The target is a carboxymuconolactone decarboxylase family protein from an unclassified Roseibium.

Target sequence: MTRIPVPEDGELDERTRDFISKLPDLNMVRMLARTGIAPEIYQSVSAIFNDDWFPALDREIMLFRTAHANNSPYEIGFHRAVYTFPEGLVDAILSDRLEQLDPWHRRLCEMCDEMAQKTELSPASVKELVDHYGGYNQATRAIFVMSWFNWLSRFADSTGVPLETAEQLAGVQSPTD

Starting minibinder sequence: DDDEERRKKYRKKLKKMLKKFKKRTKEVFGFDVDDDLDDDDLLDLVRRIQNQFAAFGYVPVDVKNALQIAKELVDLQ

Structure prediction before any mutation:
């Protein structure tokens, strides 16, 4: 349900219009543009995803599970439409049937639930991230990514970003490899 | 010989796409793309570009097309 309208070009300055013209025409992109700092958001946040230490599947599980934990209709709807996963994996992530997942992926889902519900990870969960990813810097980056995916749900749901049309989605695909 | 001709075609097409990506990647993500690379490094570069978009949960179709071309190029080595 839309609470803040997706902006028209006339509501955006030239810098912002120029920036978003280089991205797919998505409702979320235009809503981020209302902040006036979309270029800075893209540049800062994307830099975390350049590291090879963080498996893409782990990040994707965190994205989907966080959307589920926040009960985000936009994030669930958009990412189900765009992502391609092995049959059954998305349904397992979006359910209470986590035993079907690899043990580490199950723990990631539980941590996503924990962060969304309690607004922090337990000391035990943080230690697991440190041990699994190999250090405090890596654990901190993983926590940032979990927090960022919560940010996306909260931003999308609070502004009321409408789901993209099929025509809009034709310009994008899954970032999975 | 057919593989080598296909490889040359794919490499040329990929380089053309990467010139477009160089401008967009600089403007959107703020980093420079060096496209004077061997085939394995070109694949890694396209993967890095894809990963930049992963923070937002999608990738533009043209990047995905370039990734497929880069994979074919490496497979033909």
């Amino acid at each position: 349900m839309t609470r803040i309208p997706v902006p028209e070009d006339g509501e955006l300055d030239e810098r912002t219009r120029d920036f978003i013209s280089k991205l797919p025409d998505l409702n979320m992109v235009r809503m981020l543009a209302r902040t006036g700092i979309a270029p800075e958001i893209y540049q800062s946040v994307s830099a975390i995803f350049n590291d090879d230490w963080f498996p893409a599947l782990d990040r994707e599980i965190m994205l989907f599970r966080t959307a589920h934990a926040n009960n985000s209709p936009y994030e669930i709807g958009f990412h189900r439409a765009v992502y391609t996963f092995p049959e059954g994996l998305v349904d397992a992530i979006l359910s209470d049937r986590l035993e079907q997942l690899d043990p580490w992926h199950r723990r990631l889902c539980e941590m996503c639930d924990e962060m969304a519900q309690k607004t922090e990870l337990s000391p035990a969960s943080v230690k697991e991230l440190v041990d699994h990813y190999g250090g405090y810097n890596q654990a901190t980056r993983a926590i940032f990514v979990m927090s960022w995916f919560n940010w996306l749900s909260r931003f999308a749901d609070s502004t009321g970003v409408p789901l993209e049309t099929a025509e809009q989605l034709a310009g994008v695909q899954s970032p999975t490899d | 010989d057919d593989d080598e001709e296909r490889r040359k075609k794919y490499r040329k097409k990929l380089k053309k796409m990467l010139k477009k990506f160089k401008k967009r990647t600089k403007e959107v993500f703020g980093f420079d793309v060096d496209d004077d690379l061997d085939d394995d490094d070109l694949l890694d570069l396209v993967r890095r570009i894809q990963n930049q978009f992963a923070a937002f949960g999608y990738v533009p179709v043209d990047v995905k097309n370039a990734l497929q071309i880069a994979k074919e190029l490496v497979d033909l080595q």

All structures and binding effects described here are computed, with none measured experimentally.

The first variant combines V28D, A54V and G57F. In the starting binder, V28 on helix 1 rests against target F19, L23 and Y42, A54 on helix 2 meets target F49 and P175, and the loop backbone at G57 hydrogen-bonds to target H79. Predicted binding is far weaker, and no reliable pose emerges. Aspartate probably suits the hydrophobic patch poorly, while the two larger side chains may lack room.

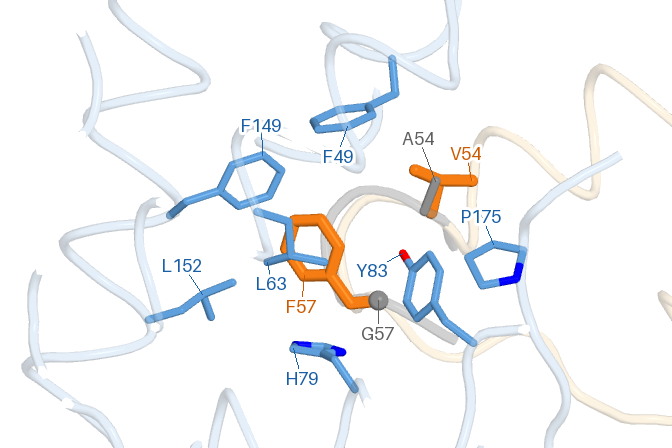
G57F and A54V, overlaid on the earlier pose near target F49, H79 and P175, with old side chains gray, new ones orange and target residues blue. Here and below, any dashes link polar atoms that lie close in one sampled model; some don't hold up in repeat predictions, and the text doesn't count them.

The next swaps are R48M, Y58G and V59F. Binder R48 on helix 2 only grazes target N50. In the loop, Y58 sits among target P24, L26, F78 and V172 and hydrogen-bonds to target Y42, while V59 pairs its backbone with that of target Q173. The modelled interaction gets much weaker, leaving the binder's placement uncertain. Losing the well-embedded tyrosine is a plausible cause, although its share cannot be separated.

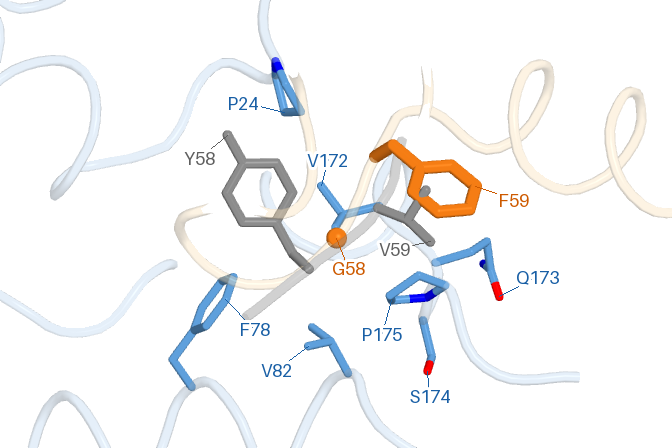
Y58G and V59F with target P24, F78, V172, Q173 and P175.

Another variant joins Y58V at that loop position with N51S and Q52G on helix 2, where binder N51 hydrogen-bonds to target R59 and Q52 lies against target S46 and N50. Predicted binding falls far below the baseline, with no dependable geometry. Valine can supply neither tyrosine's reach nor its hydroxyl, and glycine may loosen the helix.

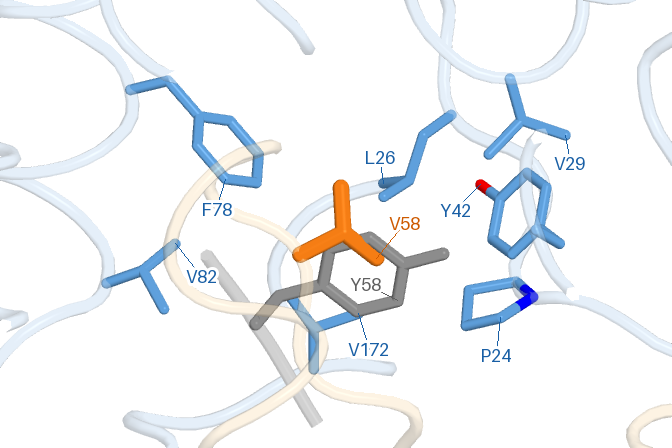
Y58V, overlaid on the earlier pose among target P24, L26, Y42 and F78.

The single swap Q50V replaces a helix 2 glutamine that touches target P175 and hydrogen-bonds to its backbone. The modelled interaction gets stronger, and this variant becomes the baseline. V50 keeps the proline contact without the hydrogen bond, and elsewhere binder F56 loses contact with target L32. A compact nonpolar group may suit the proline ring better than an amide that must shed water to bind.

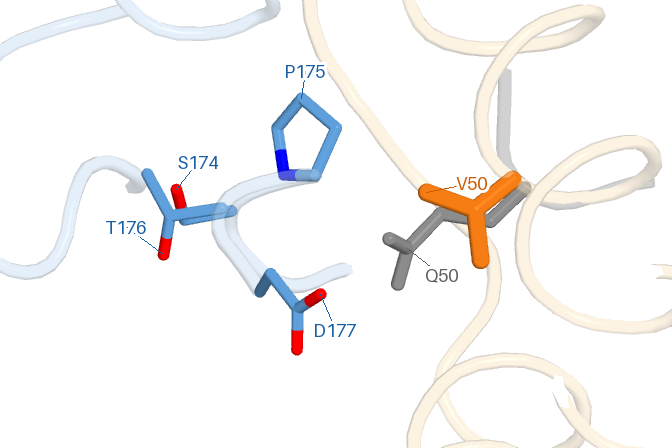
Q50V beside target S174, P175, T176 and D177.

With V50 in place, N51F, A55Q and V59F are tried together. Binder N51 and V59 hydrogen-bond to target R59 and Q173, respectively, while A55 on helix 2 touches target F49 and bonds through its backbone to target W148. Predicted binding is much weaker. The new contacts are unresolved, but all three swaps add bulk and could crowd the interface.

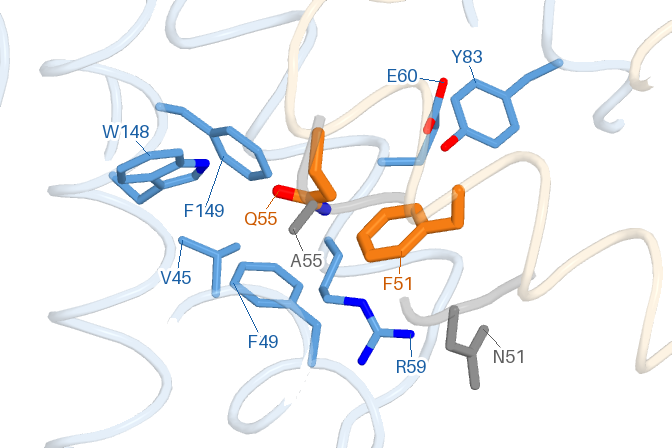
A55Q and N51F with target V45, F49, R59 and W148.

Y58F removes only the hydroxyl through which the binder's loop tyrosine bonds to target Y42. The modelled interaction gets far weaker, and the complex has no trustworthy arrangement. Because the ring is retained, the result suggests that the hydroxyl and its hydrogen bond help seat the loop.

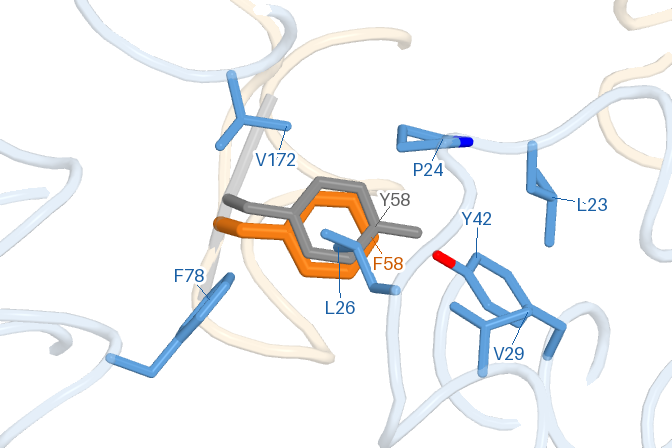
Y58F amid target P24, L26, Y42, F78 and V172.

The following variant carries R24Q, G30Q and A55W. Binder R24 on helix 1 leans on target K22, loop residue G30 brushes target Q43, and A55 sits by target F49 and W148. The result is far weaker predicted binding, without a clear pose. Tryptophan may be too large for the alanine's site, as glutamine may have been, though neither is tested alone.

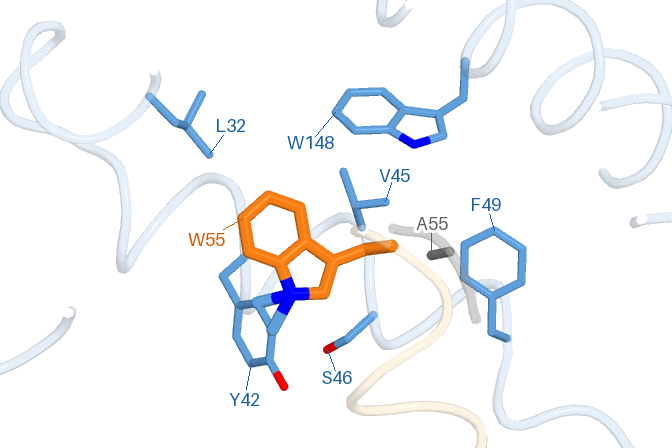
A55W with target Y42, V45, F49 and W148.

G30A by itself adds a methyl group to the binder glycine that skims target Q43. Predicted binding is weaker. A30 makes no lasting target contact, and although binder F56 regains target L32, packing is lost between binder E27 and target K22 and between binder V28 and target L23. The hydrogen bond from binder Q52 to target S46 also disappears. Glycine may permit a turn that positions helix 1.

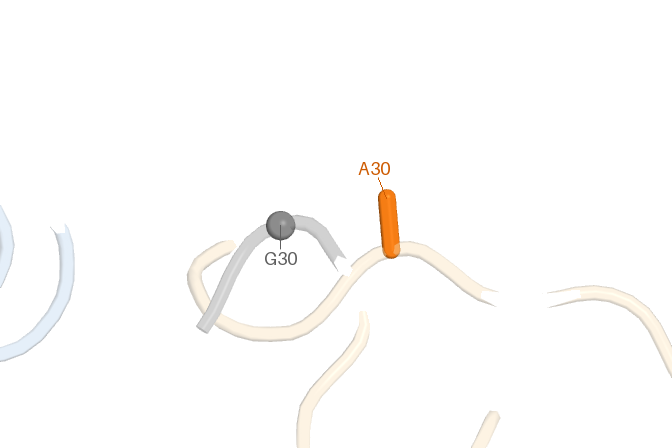
G30A, with no target residue near enough to be drawn.

N51P, G57A and K71E come next. Binder N51 bonds to target R59, the G57 backbone bonds to target H79, and K71 on helix 3 just reaches target D177. The modelled interaction weakens sharply, and the binder cannot be placed with confidence. Proline could distort helix 2, alanine could strain the loop, and glutamate could repel the target aspartate.

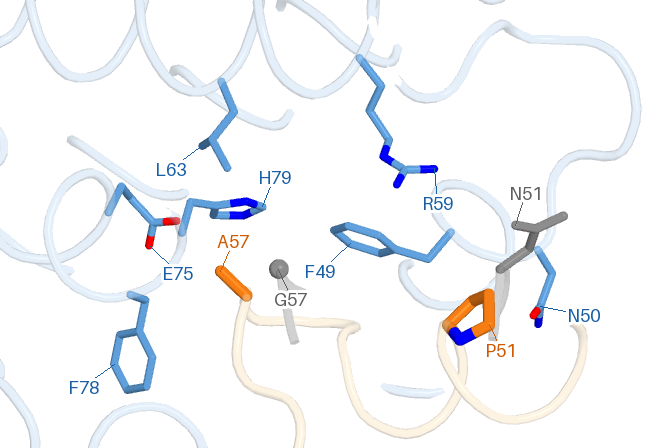
G57A and N51P with target N50, R59, F78 and H79.

V28A, V59I and L67V each exchange one aliphatic side chain for another. Binder V28 contacts target F19, K22, L23 and Y42, V59 lies along target Q173 and P175, and L67 on helix 3 lightly touches target D177. Predicted binding becomes far weaker, with no settled pose to inspect. Alanine may underfill the patch around position 28, though the other swaps could contribute.

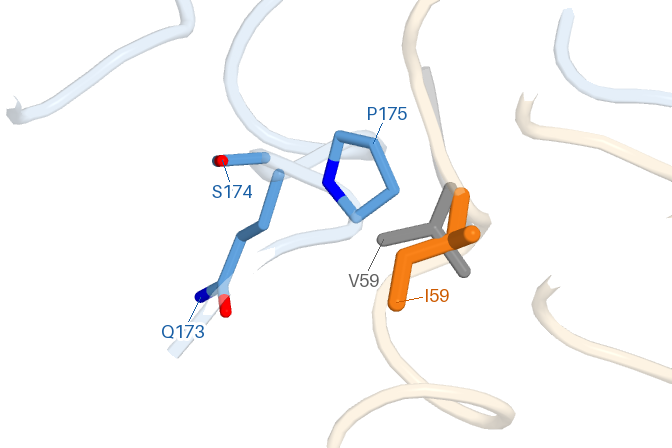
V59I alongside target Q173, S174 and P175.

F29Y adds a hydroxyl to the helix 1 ring that rests on target Y42 and S46. This swap alone makes the modelled interaction much weaker. No reliable contacts show why, but the hydroxyl may lack space or be buried without a partner.

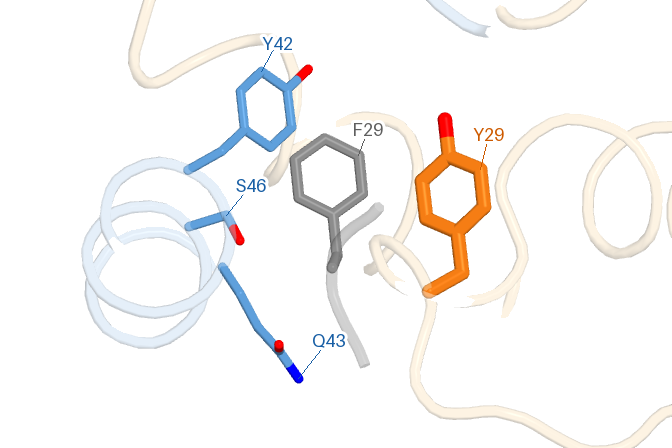
F29Y near target Y42, Q43 and S46.

In the variant with E27K, R47Q and L67N, the old residues face charged groups. Binder E27 on helix 1 forms a salt bridge with target K22, and R47 on helix 2 forms one with target D177, which binder L67 also grazes. Predicted binding is far weaker and the docking uncertain. Losing these charge pairs is a likely reason, especially as E27K would set one lysine against another.

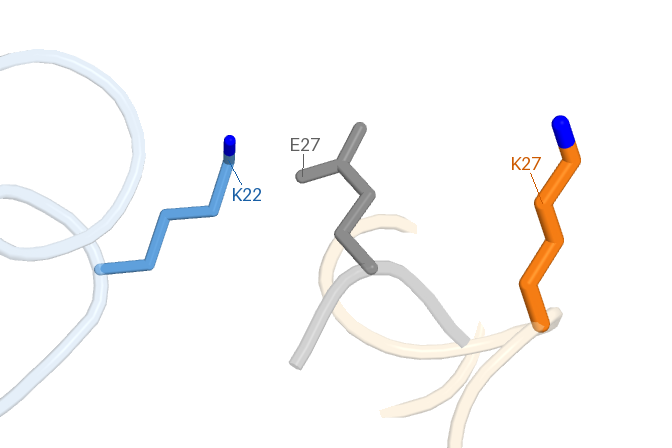
E27K, overlaid on the earlier pose beside target K22.

V28I, D44K and R48K are then applied to the baseline, which still carries only Q50V. Binder V28 occupies the patch of target F19, K22, L23 and Y42. On helix 2, D44 has no persistent partner and R48 now hydrogen-bonds to the backbone of target N50. Predicted binding is stronger, and all three swaps carry forward. I28 keeps the same neighbours, K48 rests against target N50, and K44 stays off the target. Isoleucine may fill the patch more fully, but its effect is not isolated from the lysines.

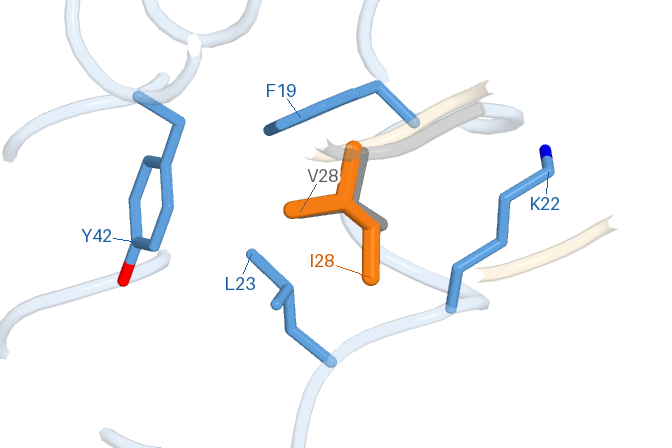
V28I against target F19, K22, L23 and Y42.

K48D, F56R and Q68L follow. Binder K48 touches target N50, F56 on helix 2 nestles among target I41, Y42, V45 and W148, and Q68 on helix 3 has no regular target contact. The modelled interaction gets far weaker, and no convincing complex results. The likeliest difficulty is placing a charged arginine where the phenyl ring filled a hydrophobic pocket.

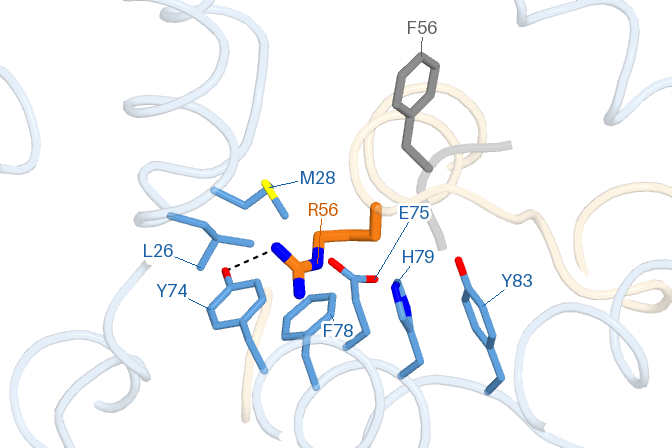
F56R with target L26, Y74, E75, F78 and H79.

A further variant brings Q52S, I69V and D75A. Binder Q52 hydrogen-bonds to target S46 and N50, whereas I69 and D75 on helix 3 do not consistently meet the target. The modelled interaction gets stronger, and the swaps are kept. S52 only brushes those two target residues, and V69 and A75 remain outside the interface. Binder N51 gains packing against target N50, as does binder F53 against target L23. The smaller serine may let helix 2 settle differently, but the contacts do not establish which swap is responsible.

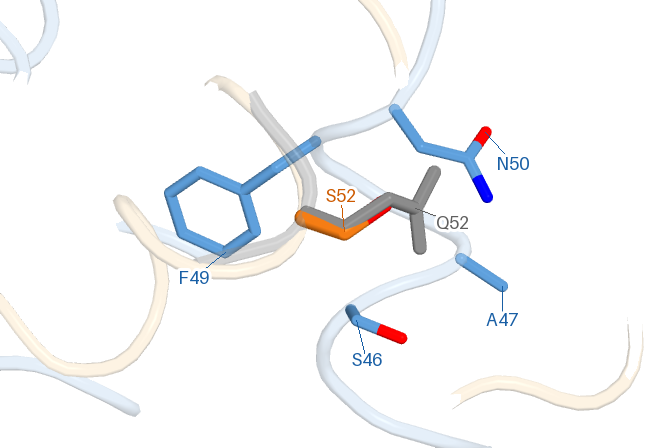
Q52S near target S46, A47, F49 and N50.

The best design overall carries V28I, D44K, R48K, Q50V, Q52S, I69V and D75A, and its predicted binding is far stronger than that of the starting design, with a confidently modelled interface.

Final sequence: DDDEERRKKYRKKLKKMLKKFKKRTKEIFGFDVDDDLDDDDLLKLVRKIVNSFAAFGYVPVDVKNALQVAKELVALQ

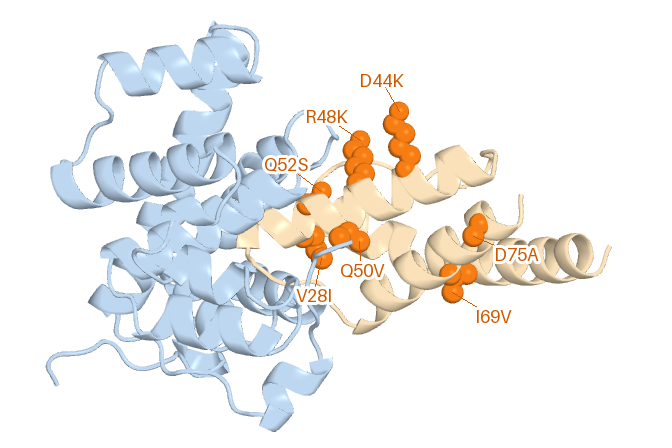
The whole final complex, with the target pale blue, the binder pale orange and side chains that differ from the start as orange spheres.

The predictions favor a closely fitted hydrophobic interface with a few well-placed polar groups. On binder helix 1, this means a branched aliphatic residue such as I28 for the patch around target F19 and L23, then phenylalanine at 29, with glycine following at 30. On helix 2, it means V50 against target P175, F56 in the pocket by target W148, and probably small residues at 52, 54 and 55. The favored loop keeps G57, the Y58 hydroxyl directed at target Y42, and V59 paired with the backbone of target Q173. Binder E27, R47 and N51 retain their respective target partners K22, D177 and R59.

The clearest changes to avoid, each tested alone, are removing the hydroxyl at binder position 58, adding one at 29, and putting alanine at 30. Combined swaps also argue, less directly, against charge at 28 or 56, extra bulk at 54, 55, 57 or 59, and breaking the salt bridges to target K22 and D177. Some hydrogen bonds appear dispensable, since predicted binding gets stronger in variants that give up those of binder Q50 and Q52.